# Interface edits in an antibody Fv designed against MoaD

The target was molybdenum cofactor biosynthesis protein MoaD from Halorhodospira halochloris.

Target sequence: MSTTKEHIAVYIEFFGAFREYGTGVELSLESGCRAEQVKLALESTIGSGAANLLTHSVLADEEQILGPDWQLDKPAHLAILPPVSGG

Starting Fv, numbered sequentially along each chain: VH: EVQLQQSGAELVRPGSSVKISCKGSGYTLPIAVVNWVKQRPGQGLEWIGQIFVGYGIANYNGKFKGKATLTADKSSSTAYMQLSSLTSEDSAVYFCASRPFEQFGYLGFWGQGTSVTVSS VL: DIVLTQSPASLTVSLGQRATISCRASESLSSSGGSYIHWYQQKPGQPPKLLIYRASNLASGIPARFSGSGSRTDFTLTINPVEADDVATYYCQQSSRGLMTFGGGTKLEIK

The two are predicted to dock like this:
Amino acid sequence: MSTTKEHIAVYIEFFGAFREYGTGVELSLESGCRAEQVKLALESTIGSGAANLLTHSVLADEEQILGPDWQLDKPAHLAILPPVSGG
Amino acid sequence: EVQLQQSGAELVRPGSSVKISCKGSGYTLPIAVVNWVKQRPGQGLEWIGQIFVGYGIANYNGKFKGKATLTADKSSSTAYMQLSSLTSEDSAVYFCASRPFEQFGYLGFWGQGTSVTVSS
Amino acid sequence: DIVLTQSPASLTVSLGQRATISCRASESLSSSGGSYIHWYQQKPGQPPKLLIYRASNLASGIPARFSGSGSRTDFTLTINPVEADDVATYYCQQSSRGLMTFGGGTKLEIK
Repeated sequence: MSTTKEHIAVYIEFFGAFREYGTGVELSLESGCRAEQVKLALESTIGSGAANLLTHSVLADEEQILGPDWQLDKPAHLAILPPVSGG
Repeated sequence: EVQLQQSGAELVRPGSSVKISCKGSGYTLPIAVVNWVKQRPGQGLEWIGQIFVGYGIANYNGKFKGKATLTADKSSSTAYMQLSSLTSEDSAVYFCASRPFEQFGYLGFWGQGTSVTVSS
Repeated sequence: DIVLTQSPASLTVSLGQRATISCRASESLSSSGGSYIHWYQQKPGQPPKLLIYRASNLASGIPARFSGSGSRTDFTLTINPVEADDVATYYCQQSSRGLMTFGGGTKLEIK
């Protein structure tokens, strides 16, 4: 059964190479989104030129890197962290 | 309450390096973002860069790449800035400033400043 | 890089009067989340202290006689009424795009 889900605010702060795209962005996403869905929404917002960088990047909250079981269930402030490199 | 304590004043010679520290004492700051700001005597404020302490990832003002290196020790809630190849242009007060993770973009908590004097 | 131009560089006012400090950005600071421009007060020998965040929000513990306004490229810090404790240098700062930048400062004095 299809239901209308609540949309939840997610702020994504940019680090490292992502600073090319700004300092951060706010997204409105459906409750239950997993980390990979958040990354896809971020790509849609900042442009397909970031696709490769995003593929190698992780989302993190204040305590940990988000794993495959993470789901969006309340307003969140996340960081997008590029791979460790020369900067 | 978040409080930032910076290491003491430094008097150093040209060509040397100095490392200043910034220690948080209120809450655990594993994901705290610590910013560094330079102020030369009688002049304004200049952003050097920031470090996400819990993850050790830094962003730099390009003007300070090669001059400043930002690091952090997660276990002690301490951020560091090393300044290398010092010249008289590096004589300034250096502030660290942090924010709670949720308060993006502005600097609510400041250290007392560390004076660096480069003289021969 | 976004350049912030503050005016005036120095300002002398009487106690009880209004002080108005301008900050002009080289490009628009407006976004869907508001305007990411912030104001700080700095007294000699002290670190800066946050007064206003995101153009118009009063920081915790700051008296209501401080206010911020503006949009796009033109922003204003207003102090009304000015009190003796307000003698300081005031800085605007942007965090909208690129590297974080500060205005050149405005020194406030009481006559």

All structures and binding effects described here were predicted by computation, and none was measured.

## Design 1

Heavy-chain Y55D and F104L were applied to the starting Fv, the initial template. Y55, in CDR-H2, lay against target A60 and L81 and hydrogen-bonded to the backbone of D61 and Q64. F104, in CDR-H3, touched target Y11, E13 and H77. Predicted affinity decreased, and no reliable binding arrangement emerged. Losing aromatic surface, or adding a carboxylate near acidic target residues, may have been responsible.

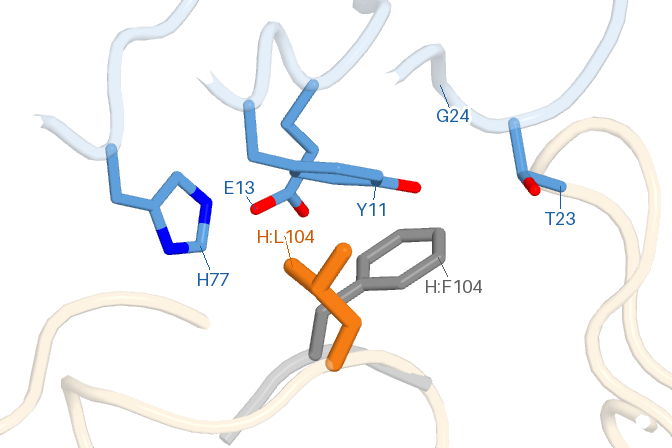
Heavy-chain F104L overlaid on the template's pose near target Y11, E13 and H77, with the old side chain gray, the new one orange and target residues blue. The close-ups each come from a single predicted structure, whose polar contacts are dashed; the text goes by what most predictions agree on, which may be fewer bonds.

## Design 2

Heavy-chain Y55H and F104M replaced the same two rings, which rested on target A60 and L81 and on target Y11, E13 and H77, respectively. The modelled interaction got weaker, and the new contacts were uncertain. Histidine is shorter than tyrosine and methionine more flexible than phenylalanine, so either could have fitted less closely.

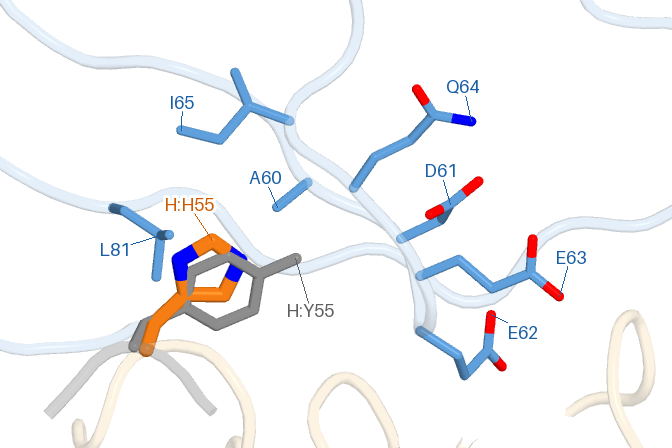
Heavy-chain Y55H with target A60, D61, Q64 and L81.

## Design 3

Heavy-chain F101L was combined with F104P. In CDR-H3, F101 contacted target E62, H77, L78 and A79 and made a backbone hydrogen bond to H77, which F104 also touched. Computed binding went down. The Fv could not be placed reliably. Proline restricts the backbone and may have distorted the loop, although its effect was not isolated.

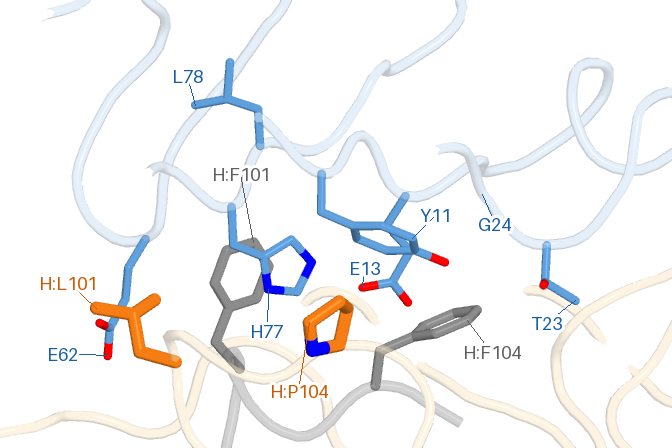
Heavy-chain F101L and F104P with target Y11, E62, H77 and L78.

## Design 4

Heavy-chain F101L and E102D altered the ring lying on target H77, L78 and A79 and the acid close to target E62. The modelled interface deteriorated, leaving no trustworthy contacts to inspect. Aspartate kept the negative charge on a shorter side chain, so any repulsion from E62 may have persisted, but the cause of the decline was unclear.

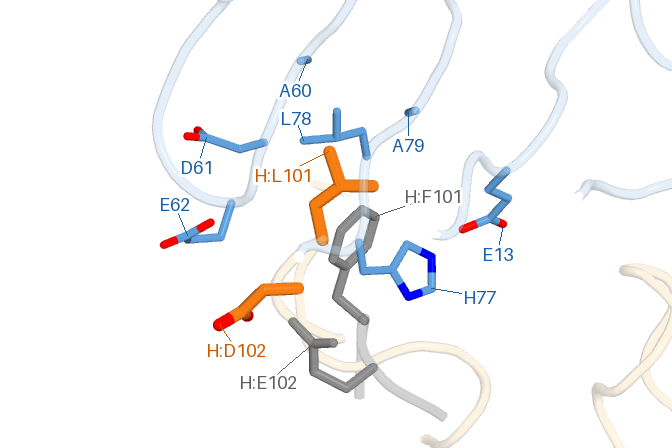
Heavy-chain F101L and E102D with target E62, H77, L78 and A79.

## Design 5

Heavy-chain V33I enlarged a CDR-H1 residue resting on target F15, while light-chain S32D changed a CDR-L1 residue with no stable target contact. Predicted affinity increased, and this design became the template.

Heavy-chain I33 only grazed target E13 and F15, and light-chain D32 found no steady partner. Heavy-chain Y55 gained packing against target Q64, and heavy-chain Q103 against target Y11, while heavy-chain F104 lost its packing with target Y11 and E13. The benefit may therefore have come indirectly, from loop repositioning.

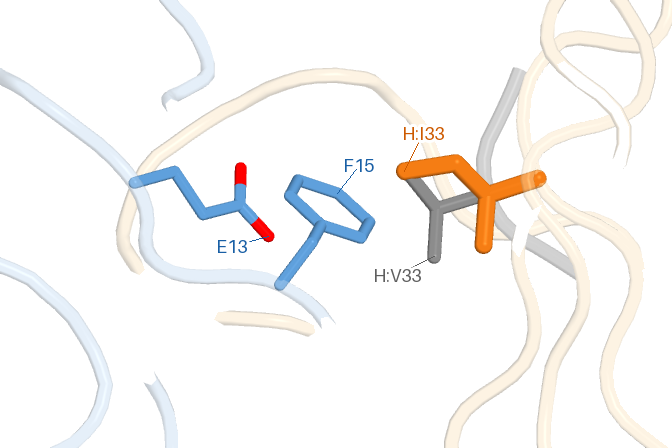
Heavy-chain V33I with target E13 and F15.

## Design 6

Heavy-chain N59G accompanied F101L. N59, in CDR-H2, hydrogen-bonded to the backbone of target G16 and touched R19, while F101 covered target D61, E62 and H77 through A79. Computed binding went down sharply, and the complex was poorly defined. Glycine cannot supply a side-chain hydrogen bond, so a lost polar anchor was one plausible cause.

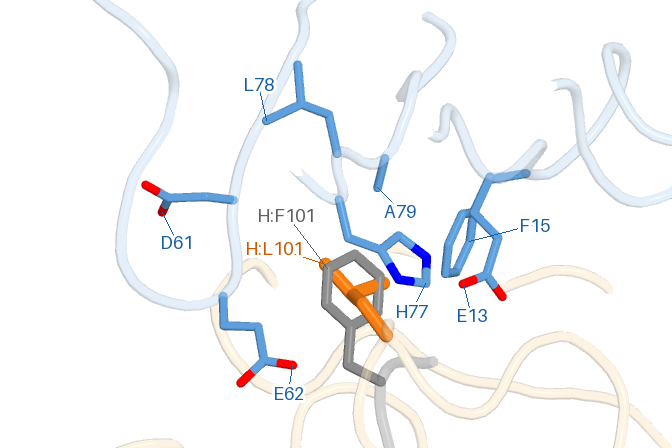
Heavy-chain F101L with target D61, E62, H77, L78 and A79.

## Design 7

Light-chain G98E and L99E put two acids into CDR-L3. G98 had made a backbone hydrogen bond to target R19, which L99 only brushed. The modelled interaction became much weaker. No dependable geometry was obtained. Although glutamate can pair with arginine, the loop may have needed the small size or flexibility of glycine.

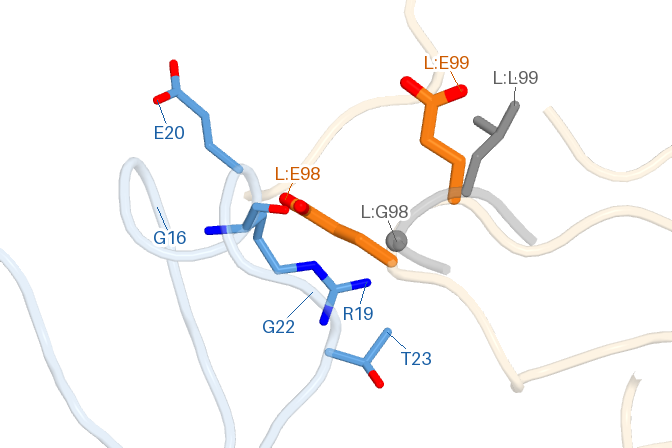
Light-chain G98E and L99E overlaid on the template's pose near target R19, E20 and T23.

## Design 8

Heavy-chain Y55K and E102F replaced the tyrosine contacting target A60, D61, Q64 and L81 and a glutamate that lightly touched target H77. A large decrease in predicted affinity followed, with neither new residue reliably located. Lysine probably could not reproduce the tyrosine's flat packing surface, though the added phenylalanine may also have contributed.

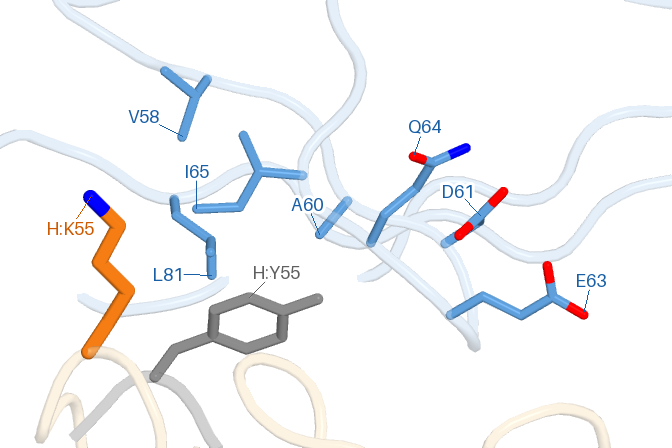
Heavy-chain Y55K with target A60, D61, Q64 and L81.

## Design 9

Heavy-chain G54R was paired with light-chain R97K. G54, in CDR-H2, had no consistent target contact, and R97, in CDR-L3, just reached target T23. The modelled interface improved, and both edits passed into the template.

Heavy-chain R54 hydrogen-bonded to the backbone of target E62 and lay against E63, although heavy-chain A32 lost its packing with E62. Light-chain K97 still only skimmed target T23. The new arginine was the likelier contributor, since a long, positive hydrogen-bond donor suits this acidic loop.

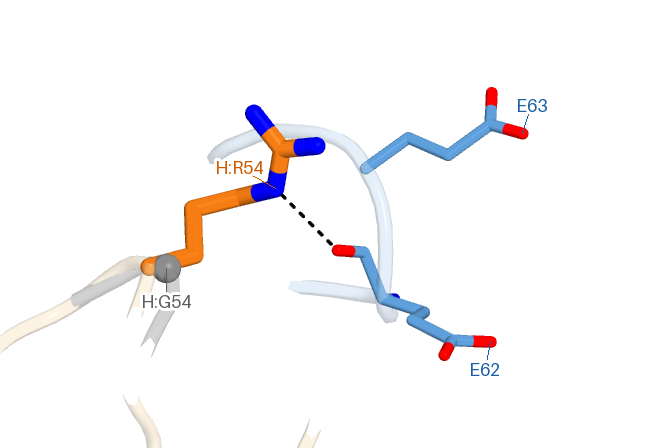
Heavy-chain G54R with target E62 and E63.

## Design 10

Heavy-chain Y55R and R99K changed the tyrosine bonded to the backbone of target D61 and Q64 and the CDR-H3 arginine salt-bridged to target E13. Computed binding went down steeply, and the binding mode was unresolved. Arginine may have fitted the tyrosine's site poorly, and lysine, though still positive, offers less reach and fewer hydrogen bonds than arginine.

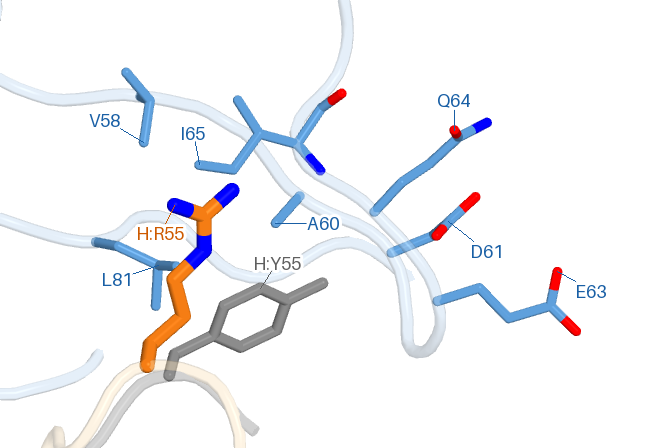
Heavy-chain Y55R overlaid on the template's pose near target A60, D61, Q64 and L81.

## Design 11

Heavy-chain Y55Q and I57S introduced smaller polar side chains into CDR-H2. Y55 had packed against target A60, Q64 and L81, and I57 against target F15 and P82. The modelled interface deteriorated severely. New contacts could not be assigned, but the pair presumably left the target's hydrophobic patch less well covered.

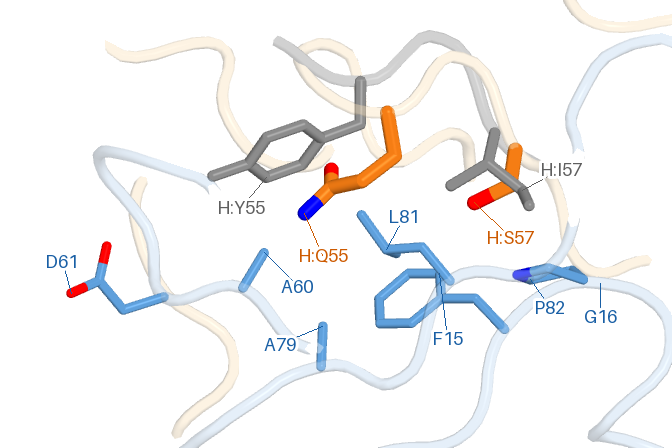
Heavy-chain Y55Q and I57S overlaid on the template's pose near target F15, A60, L81 and P82.

## Design 12

Heavy-chain F52Y added a hydroxyl to the CDR-H2 ring touching target F15 and A79, and heavy-chain R99A removed the side chain paired with target E13. Predicted affinity decreased greatly, and no convincing complex was found. Alanine cannot form the salt bridge, and burying a hydroxyl against nonpolar residues may have imposed a further cost.

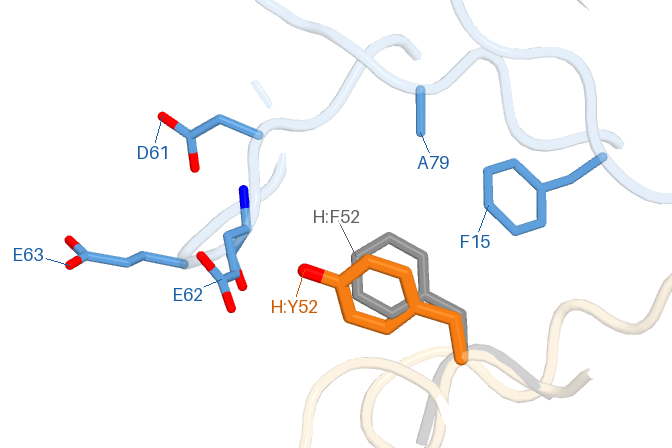
Heavy-chain F52Y overlaid on the template's pose near target F15, E62 and A79.

## Design 13

Heavy-chain Y55F came with light-chain G98L. Besides its ring packing, Y55 hydrogen-bonded to the backbone of target D61 and Q64, while the G98 backbone bonded to target R19. The modelled interaction got far weaker, and the Fv's orientation was uncertain. Either the missing tyrosine hydroxyl or the bulk replacing glycine could have explained this.

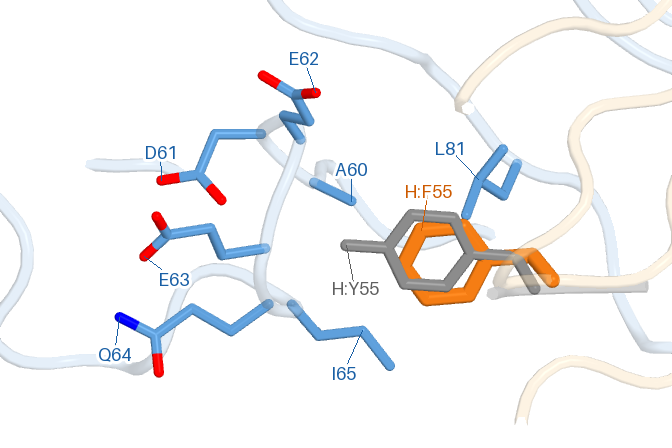
Heavy-chain Y55F with target A60, D61, Q64 and L81.

## Design 14

Heavy-chain I31G was combined with F101L. In the template, I31 of CDR-H1 had no steady target contact, whereas F101 covered target D61, E62 and H77 through A79, with a backbone hydrogen bond to H77. Computed binding went up substantially, making this design the template.

Heavy-chain G31 lightly touched target E62. L101 kept the old packing except at target A79, and its backbone hydrogen bond moved to E62. Heavy-chain Q50 gained a hydrogen bond to target E13 and heavy-chain F104 packed against target T23, while light-chain G98 lost its bond to target R19.

F101L had accompanied declines in designs 3, 4 and 6, so either its partner edits caused those or its effect depended on context. Removing bulk at heavy-chain position 31 may have let the loops settle differently around target E62, but neither edit was tested alone.

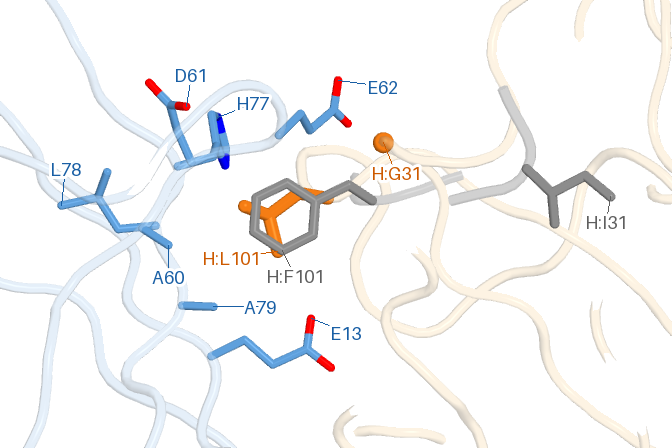
Heavy-chain I31G and F101L with target D61, E62, H77 and L78.

## Design 15

Light-chain I37L and G98D changed a CDR-L1 residue without stable target contacts and the glycine that now only brushed target R19 and T23. Predicted affinity decreased markedly.

Light-chain D98 packed against target R19 and made a backbone hydrogen bond to it, light-chain L37 remained unengaged, and heavy-chain F52 lost its packing with target E62. These contacts hardly explained so large a decline. Together with designs 7 and 13, it suggested a conformational need for glycine.

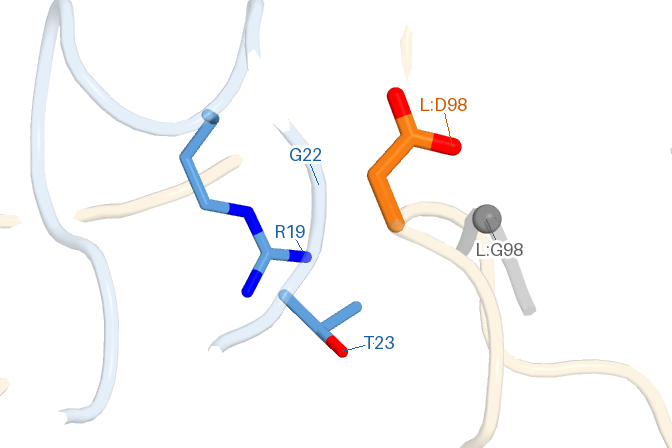
Light-chain G98D with target R19, G22 and T23.

## Design 16

Heavy-chain I57V shortened the side chain touching target F15 and P82, and light-chain G33L enlarged a CDR-L1 residue with no regular partner. Computed binding was essentially unchanged, and the template was retained.

Heavy-chain V57 contacted target F15 and L81, while light-chain L33 reached target Y11, E13, G24 and V25. The added packing either contributed little or was offset by a cost elsewhere.

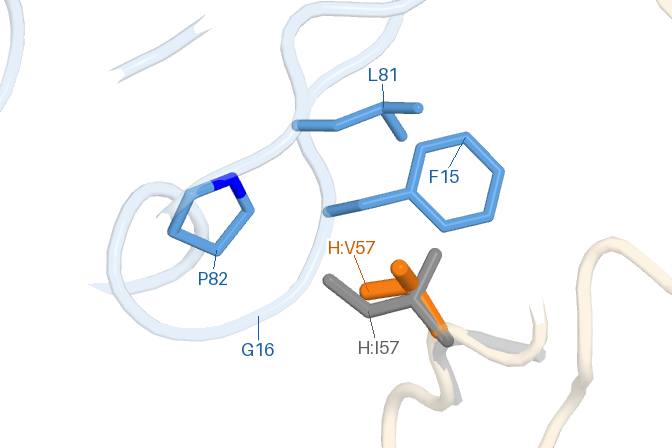
Heavy-chain I57V with target F15, G16, L81 and P82.

## Design 17

Heavy-chain I57V was next paired with E102R. I57 touched target F15 and P82, and E102 lay against target H77, near the like-charged E62. The modelled interaction got weaker.

V57 kept only target F15. R102 formed a salt bridge and a backbone hydrogen bond with target E62, and heavy-chain L101 gained target F15 and A79. However, heavy-chain Q50 and N59 lost their hydrogen bonds to target E13 and F14, respectively, and heavy-chain F52 lost its packing with E62. These losses apparently outweighed the new charge pair.

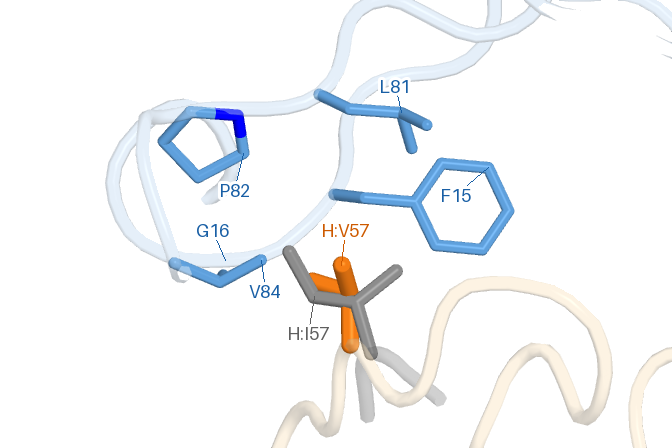
Heavy-chain I57V with target F15, L81, P82 and V84.

## Design 18

Heavy-chain P100Y and E102R replaced a CDR-H3 proline that grazed target E62 and the glutamate resting on target H77. The modelled interface deteriorated.

Y100 packed against target E62, while R102 touched H77 without forming a salt bridge. Heavy-chain L101 gained target F15 and A79, and heavy-chain F104 gained target Y11. The same heavy-chain Q50, F52 and N59 contacts disappeared as in design 17, which suggested, without proving, that the shared E102R edit shifted the interface.

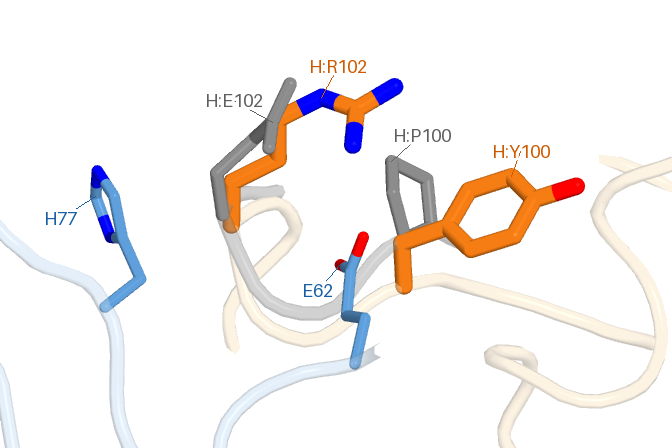
Heavy-chain P100Y and E102R with target E62 and H77.

## Final design and target preferences

Design 14 was the best overall, with a confidently modelled interface and much higher predicted affinity than the starting Fv. It carried heavy-chain I31G, V33I, G54R and F101L and light-chain S32D and R97K.

Final sequence: VH: EVQLQQSGAELVRPGSSVKISCKGSGYTLPGAIVNWVKQRPGQGLEWIGQIFVRYGIANYNGKFKGKATLTADKSSSTAYMQLSSLTSEDSAVYFCASRPLEQFGYLGFWGQGTSVTVSS VL: DIVLTQSPASLTVSLGQRATISCRASESLSSDGGSYIHWYQQKPGQPPKLLIYRASNLASGIPARFSGSGSRTDFTLTINPVEADDVATYYCQQSSKGLMTFGGGTKLEIK

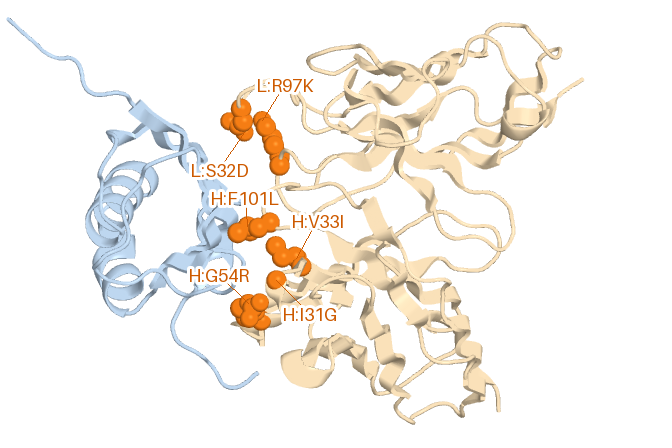
The final complex, with the target pale blue, the binder pale orange and side chains that differ from the start as orange spheres.

Because edits came in pairs, preferences at single positions remained inferences. The predictions favored an interface carried by the heavy chain, with hydrophobic I33, F52 and I57 covering target F15. Along the acidic target stretch from D61 to Q64, they favored arginine at heavy-chain position 54 and tyrosine, with both ring and hydroxyl, at 55. Heavy-chain L101 suited the surface around target H77 and L78 when accompanied by heavy-chain G31. Polar anchors came from heavy-chain R99 and Q50 at target E13, and from heavy-chain N59 at the backbone of target F14 and G16.

Computed binding went down in every design that replaced heavy-chain F52, Y55, N59, R99, E102 or F104, or light-chain G98, although heavy-chain F52 and N59 were each changed only once. The predictions thus favored keeping these residues, and avoiding extra packing or charge pairs that came at the expense of the existing hydrogen-bond network.